The target was a bacterial toxin of the PemK/MazF family, from a type II toxin-antitoxin system: MTPEQRTIVLIPVPFSDFSSTKRRPVLVLSTTAHNLRSEDVLVAAITSKLTRQRNSIRITAADLEQGTLKRDSLVRADKIYTLSKSLLLKQFGKLSEAKFRRVLSALDKVLGR

The starting design was a helical minibinder of 65 residues: DDEEEFEFDALLFLSAVTTARKEVRRDPKLSMKEFEKVVKEAFEIAEKSKSFDEAFELVRKFLSQ

In silico complex, binder last:
């Protein structure tokens, strides 16, 4: 699948068989144009563990333009990965532009910008 | 914290596999069919051991042949 920027997608972690599938959300950071032209997307990790605050942006169901969120979560601006589009199982939501800009601001701080 | 660290290790492994797949495609000595088998075995090992260390080593050995 080819996701748009700001979408929350599910990936298979750590297993690909049906007997023990864990599906975890990640936030798509790369632009929609990049995602159309590349086999890969740039993503930030999302966790439901709310104990760490540095370089993280809290997101709630109210922050989604599309989809739902069962629990408040953190986007880790310091946990960035390049993943193959073939790993993306399902688009499950889309973050608002306002909250996405806060994620990018957190990333800018990590990068010293 | 241990659960979160395993999840980050899994994401790191998937990112490494993404990169390794490109290298396999570029190198005519390496088989994509065998690479996919190695990755599947690596995931099974990681599940049993709750660690990606052996999984990374298996992929690394394949790329070094």
């Amino acid at each position: 699948m080819t996701p748009e920027q700001r979408t929350i997608v599910l990936i298979p972690v750590p297993f690909s068989d049906f007997s023990s599938t864990k599906r975890r959300p990640v936030l798509v950071l790369s632009t929609t144009a990049h995602n159309l032209r590349s086999e890969d997307v740039l993503v930030a990790a999302i966790t439901s563990k709310l104990t760490r605050q540095r370089n993280s942006i809290r997101i709630t169901a109210a922050d989604l333009e599309q989809g739902t969120l069962k629990r408040d979560s953190l986007v880790r601006a310091d946990k960035i990965y390049t993943l193959s589009k073939s790993l993306l199982l399902k688009q499950f939501g889309k973050l608002s532009e306002a909250k996405f800009r806060r994620v990018l601001s957190a990333l800018d701080k990590v990068l010293g910008r | 914290d241990d659960e979160e660290e395993f999840e980050f290790d899994a994401l790191l492994f998937l990112s490494a596999v993404t990169t390794a797949r490109k290298e396999v495609r570029r190198d005519p000595k390496l088989s994509m069919k065998e690479f996919e088998k190695v990755v599947k075995e690596a995931f099974e090992i990681a599940e049993k051991s709750k660690s990606f260390d052996e999984a990374f080593e298996l992929v690394r050995k394949f790329l070094s042949q």

The site lay mostly on the target's strands, with binder helix 1 running across it. Binder Phe8, Ala10, Leu11, Leu14 and Thr18 covered a largely nonpolar surface that included target Ile11, Val13, Ala45, Tyr81, Leu83 and Leu87. Around them, binder Glu7, Lys22 and Arg25 formed salt bridges with target Arg24, Asp40 and Glu39, respectively. Binder Phe6, Phe43 and Phe52, one from each helix, gathered around target Pro14.

None of these binders was made or tested, and all structures and outcomes were computed. Each trial mutated the best design so far, called the reference, and was compared with it.

Trial 1 assessed p.Phe52Tyr, in helix 3, and its predicted binding was on par with the reference. The phenylalanine had rested against target Pro14, whereas the more polar tyrosine found no lasting partner. Other contacts were both gained and lost, which may have evened out the effect. The mutation was not kept.

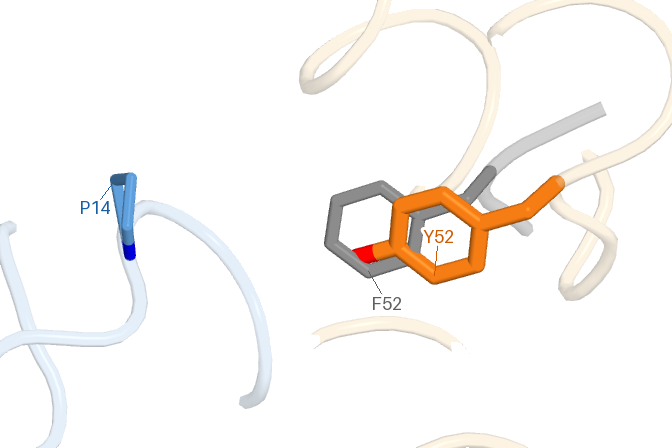
The p.Phe52Tyr mutation beside target Pro14, with the old side chain in gray, the new one in orange and the target in blue. Each close-up shows one of several predicted models, with close polar atoms joined by dashes; the text follows the consensus of the predictions, so the two can differ.

In trial 2, the model suggested that p.Glu47Arg, in helix 2, did not appreciably affect recognition of the target. The glutamate had touched target Phe15 and sat near the like charge of target Asp17. Arginine removed that pairing and lay against target Pro14 and Phe18, but binder Phe52 lost its contact with Pro14. This apparently even trade left the reference unchanged.

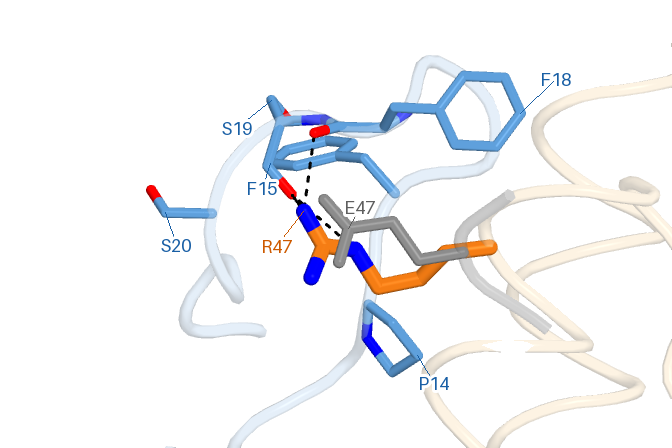
The p.Glu47Arg mutation with target Pro14, Phe15 and Phe18.

Trial 3 compared p.Arg25Glu with the reference, and its computed binding was judged equivalent. Reversing this helix 1 charge removed the salt bridge to target Glu39. Elsewhere, binder Glu47 gained hydrogen bonds to target Ser16, while binder Phe6 and Phe52 left target Pro14. The bridge seemed dispensable in this setting, though Arg25 stayed.

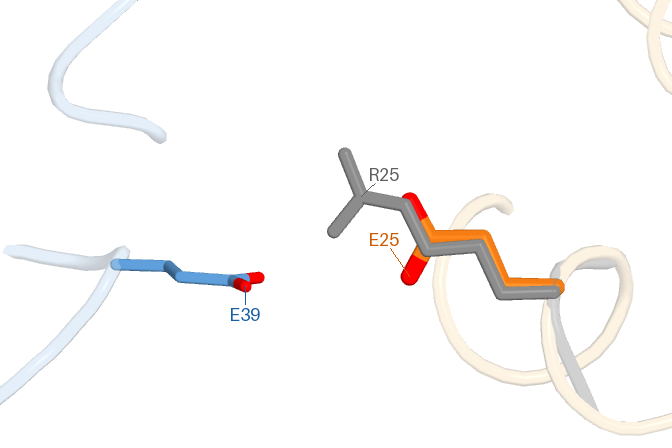
The p.Arg25Glu mutation near target Glu39.

Trial 4 combined p.Phe8Leu, p.Arg25Asn and p.Phe43Ile, and predicted binding went down. The ring of Phe8 had spanned target Ala45, Arg76 and Lys79, of which the smaller leucine reached only Lys79. Asn25 lost the bridge to target Glu39, while Ile43 still touched target Pro14. Reduced packing at position 8 was a plausible cause, but the three mutations were not separated.

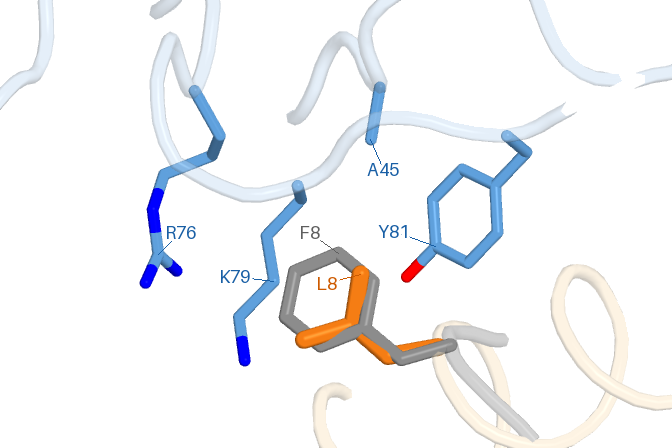
The p.Phe8Leu mutation among target Ala45, Arg76, Lys79 and Tyr81.

With p.Thr18Ala in trial 5, predicted binding weakened sharply. Threonine had fitted against target Leu83 and Ser84 and hydrogen-bonded to the Ser84 backbone. The variant could not be placed reliably on the target, so its contacts were unknown. Alanine lacks threonine's hydroxyl and branched shape, and either loss could have mattered.

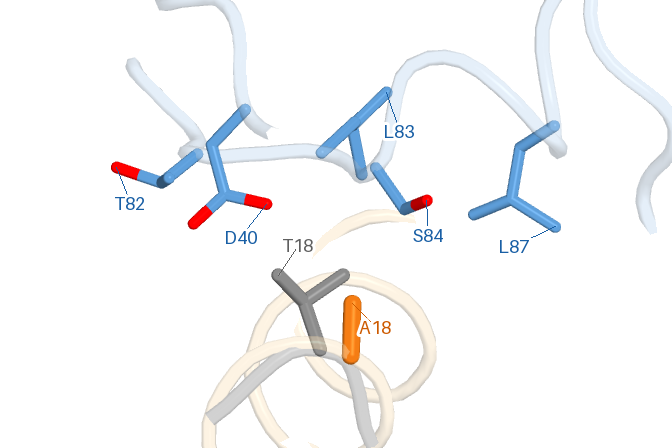
The p.Thr18Ala mutation with target Leu83, Ser84 and their neighbors.

Trial 6 examined p.Glu4Leu, near the start of helix 1, and its modelled binding roughly matched the reference. A hydrogen bond to target Thr47 gave way to packing against the same residue. Threonine offers both a hydroxyl and a methyl group, which may explain why either partner served. Glu4 was retained.

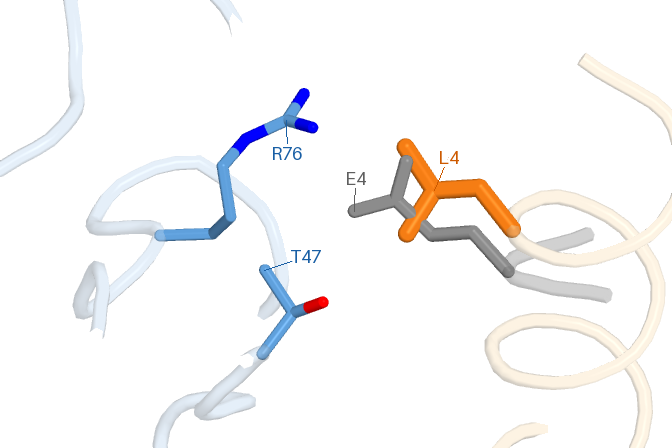
The p.Glu4Leu mutation near target Thr47 and Arg76.

In trial 7, the model suggested that p.Leu14Arg severely hindered recognition of the target. Leu14, midway along helix 1, had lain against target Leu87, and no dependable arrangement of the complex emerged with arginine. A long, charged side chain was probably a poor fit for this nonpolar patch, since burying a charge without a partner is costly.

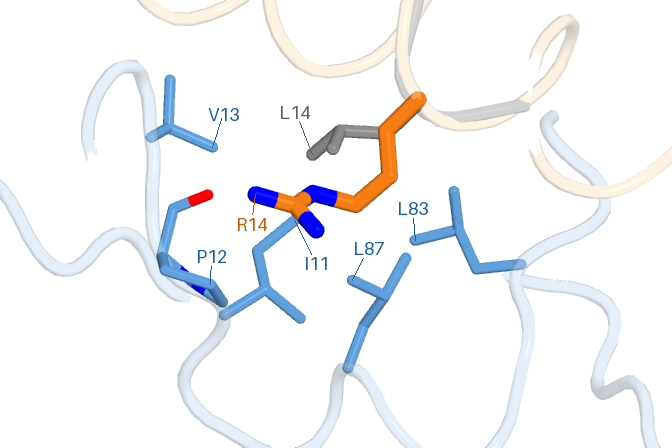
The p.Leu14Arg variant laid onto the reference pose, among target Ile11, Pro12, Val13, Leu83 and Leu87.

Trial 8 set p.Phe8Gln against the reference, and its predicted binding was judged worse. The binder's position became uncertain. An aromatic ring can cover target Ala45 and the hydrocarbon stems of target Arg76 and Lys79, and polar glutamine presumably could not do the same. Here position 8 was changed alone, which supported the suspicion from trial 4.

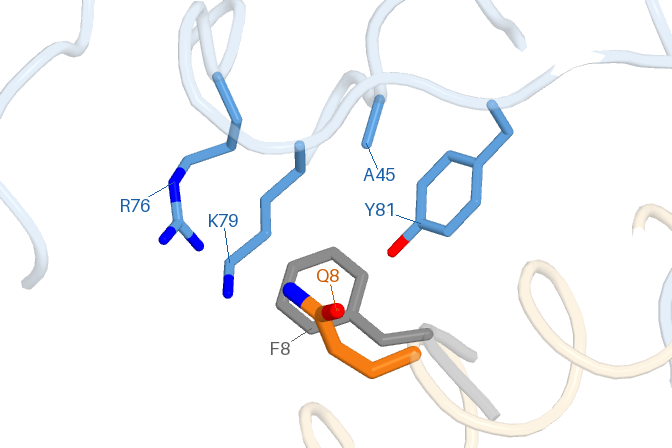
The p.Phe8Gln mutation with target Ala45, Arg76, Lys79 and Tyr81.

When trial 9 brought together p.Glu7Gln, p.Phe8Gln and p.Leu11Met, computed binding fell. Glu7 had paired with target Arg24, and Leu11 had nestled among target Ile11, Ala45 and Tyr81. The new contacts could not be read with confidence. Because p.Phe8Gln was already unfavorable alone, the result said little about the other two mutations.

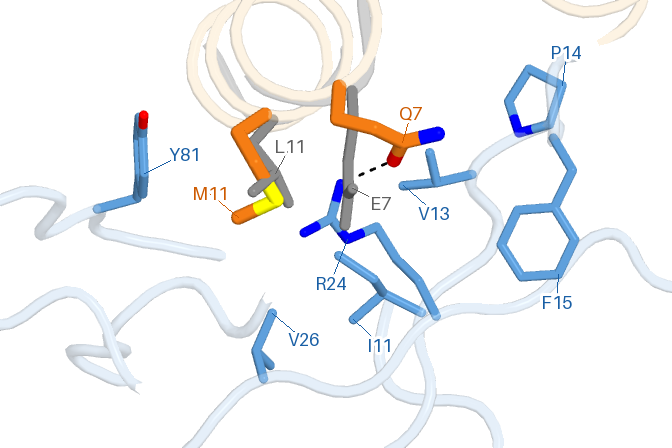
The p.Leu11Met and p.Glu7Gln mutations near target Ile11, Val13, Arg24, Val26 and Tyr81.

With p.Phe6Ala, p.Ser15Pro and p.Glu47Gly in trial 10, predicted binding weakened greatly, and the complex was poorly defined. Phe6 had touched target Pro14, Glu47 had touched target Phe15, and Ser15 had engaged target Tyr81 and the Thr82 backbone. Proline interrupts a helix's hydrogen bonds and glycine loosens helices, so the fold itself may have suffered, although no single mutation could be blamed.

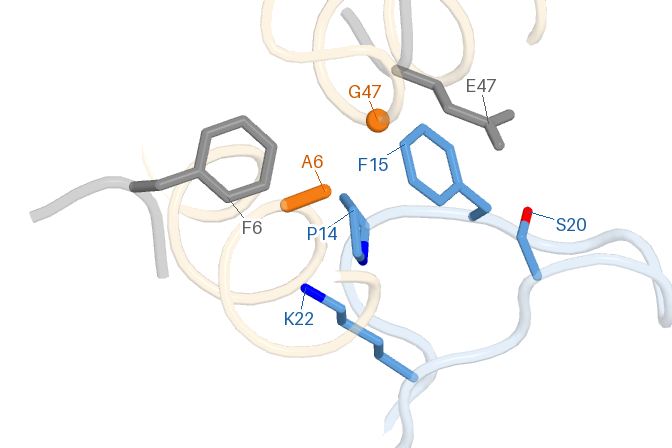
The p.Glu47Gly and p.Phe6Ala mutations laid onto the reference pose, near target Pro14, Phe15, Ser20 and Lys22.

Trial 11 assessed p.Leu12Ala, in helix 1, and its predicted binding was stronger than that of the reference. Leucine and alanine both only grazed target Tyr81. Binder Glu47 gained a contact with target Ser16, while binder Phe6 and Phe52 lost theirs with target Pro14. These changes did not clearly explain the gain. The variant replaced the starting design as the reference.

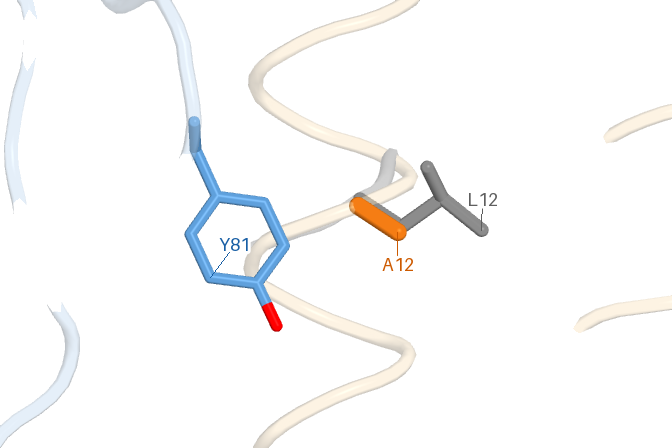
The p.Leu12Ala mutation beside target Tyr81.

In trial 12, the model indicated that p.Leu11Phe hindered recognition of the target. Phenylalanine kept leucine's contacts with target Ile11, Ala45 and Tyr81 and also reached target Arg24 and Val26. Touching more residues need not mean fitting better, and the rigid ring may have crowded a space suited to leucine. Leu11 stayed.

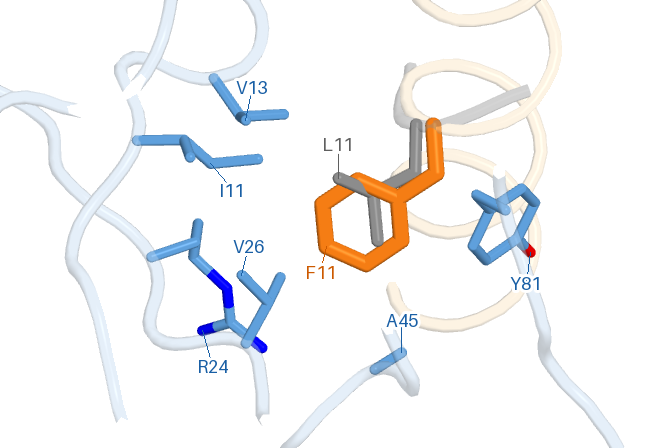
The p.Leu11Phe mutation among target Ile11, Arg24, Val26, Ala45 and Tyr81.

Trial 13 compared a variant carrying p.Phe6Tyr, p.Ser15Glu and p.Arg21Lys with the reference, and its predicted binding was judged far better. In that reference, neither Phe6 nor Arg21 held a persistent target contact. Tyr6 now lay against target Val13, Pro14 and Phe15 and hydrogen-bonded to the Pro14 backbone, something a phenylalanine side chain cannot do. Glu15 preserved serine's hydrogen bond to the target Thr82 backbone and added packing against target Tyr81. Lys21 formed a salt bridge with target Glu39 and a hydrogen bond with target Ser86.

Between these positions, binder Leu11 gained target Val26, and binder Leu14 gained target Ile11 and Pro12, suggesting that helix 1 had settled more snugly. Credit could not be divided among the three mutations, and all passed into the new reference.

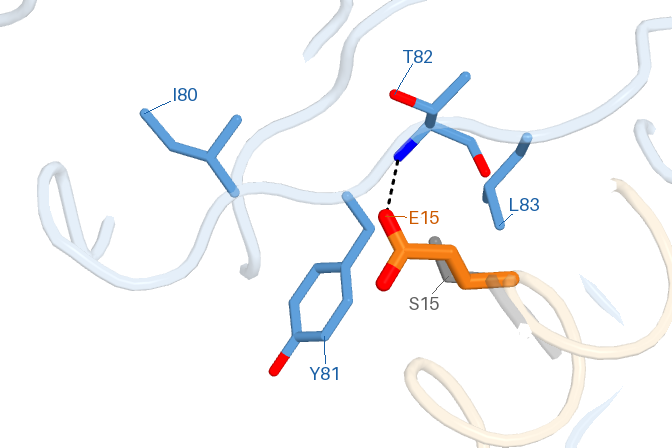
The p.Ser15Glu mutation with target Ile80, Tyr81, Thr82 and Leu83.

Trial 14 introduced p.Ser49Glu, in helix 2, and predicted binding dropped steeply. Neither side chain made a lasting contact with the target, yet the binder shifted and its Leu11 lost touch with target Val26. The effect was presumably indirect, as the contacts did not reveal why the binder moved. Ser49 was kept.

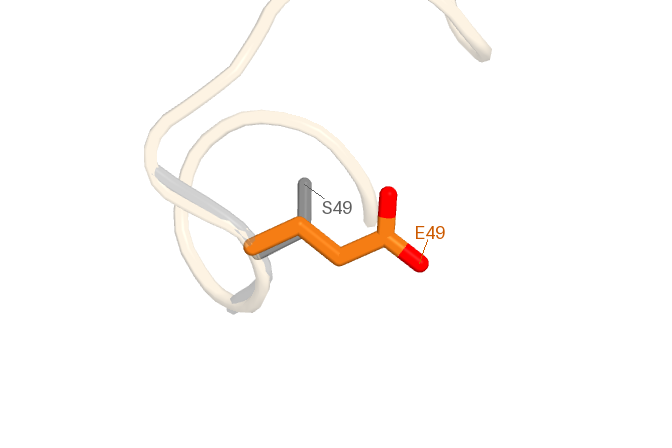
The p.Ser49Glu mutation, with the reference binder laid onto the variant's pose and no target residue close enough to draw.

With p.Ala16Phe, p.Arg25Glu and p.Phe43Met in trial 15, modelled binding weakened drastically, and no trustworthy placement emerged. Ala16 had lacked a regular target partner, Arg25 had paired with target Glu39, and Phe43 had rested on target Pro14. The same charge reversal was tolerated in trial 3, which pointed toward the added bulk at position 16 or the lost ring at position 43. However, the reference had since changed, so none of the three could be cleared.

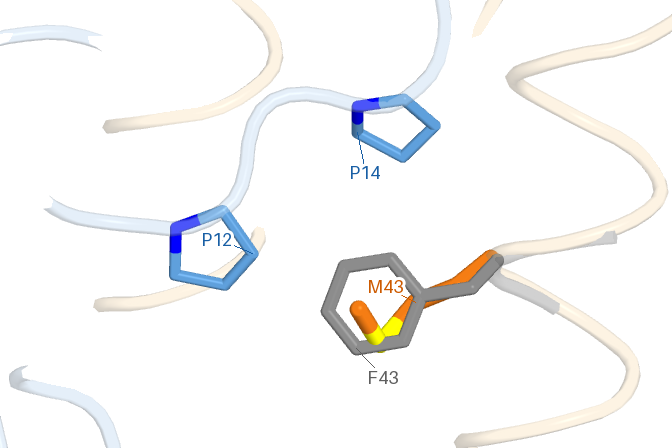
The p.Phe43Met mutation laid onto the reference pose, beside target Pro12 and Pro14.

Trial 16 examined p.Glu47Ala, and its predicted binding was stronger than that of the reference. In that reference, Glu47 touched target Pro14 and formed a salt bridge with target Lys22. Alanine packed against target Pro14 and Phe15, binder Ala46 also reached Pro14, and binder Glu3 took over the bridge. Since arginine had made little difference here in the starting design, the benefit may have come from a small, helix-friendly side chain rather than simply from losing a negative charge. The mutation was kept.

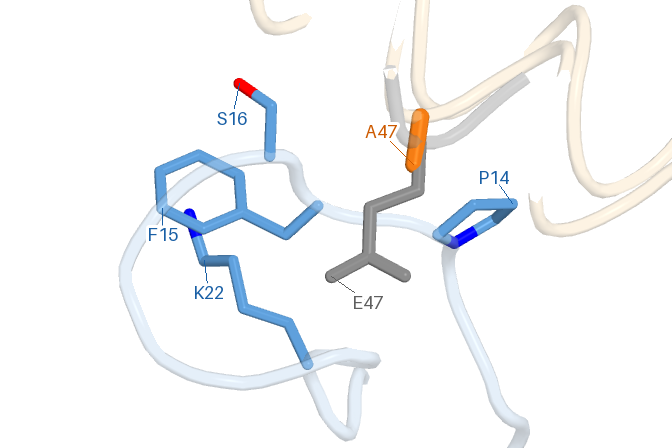
The p.Glu47Ala mutation with target Pro14, Phe15, Ser16 and Lys22.

The best design overall carried p.Phe6Tyr, p.Leu12Ala, p.Ser15Glu, p.Arg21Lys and p.Glu47Ala. Its interface was modelled with confidence, and its predicted binding was far better than that of the starting design.

Its sequence was: DDEEEYEFDALAFLEAVTTAKKEVRRDPKLSMKEFEKVVKEAFEIAAKSKSFDEAFELVRKFLSQ

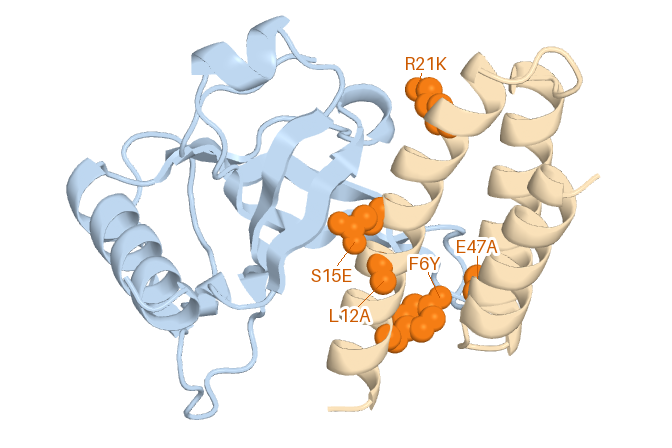
The whole final complex, with the target in pale blue, the binder in pale orange and the side chains that differ from the start as orange spheres.

Against this target, the predictions favored an interface carried by binder helix 1. It needed an aromatic ring at position 8 over target Ala45, Arg76 and Lys79, leucines at 11 and 14 for the nonpolar surface around target Ile11, and threonine at 18 to meet the target Ser84 backbone. Binder Tyr6, Glu15 and Lys21 were favored as a set, offering hydrogen bonds to the target backbone and a positive charge near target Glu39. Alanine was preferred at binder positions 12 and 47, the latter joining Tyr6, Phe43, Ala46 and Phe52 around target Pro14.

Binder positions 4, 25 and 52 tolerated the single mutations tried. The predictions disfavored glutamine at 8, phenylalanine at 11, arginine at 14, alanine at 18 and glutamate at 49, even though position 49 lay outside the interface. Proline and glycine within the helices also looked risky, though they were tried only in combination.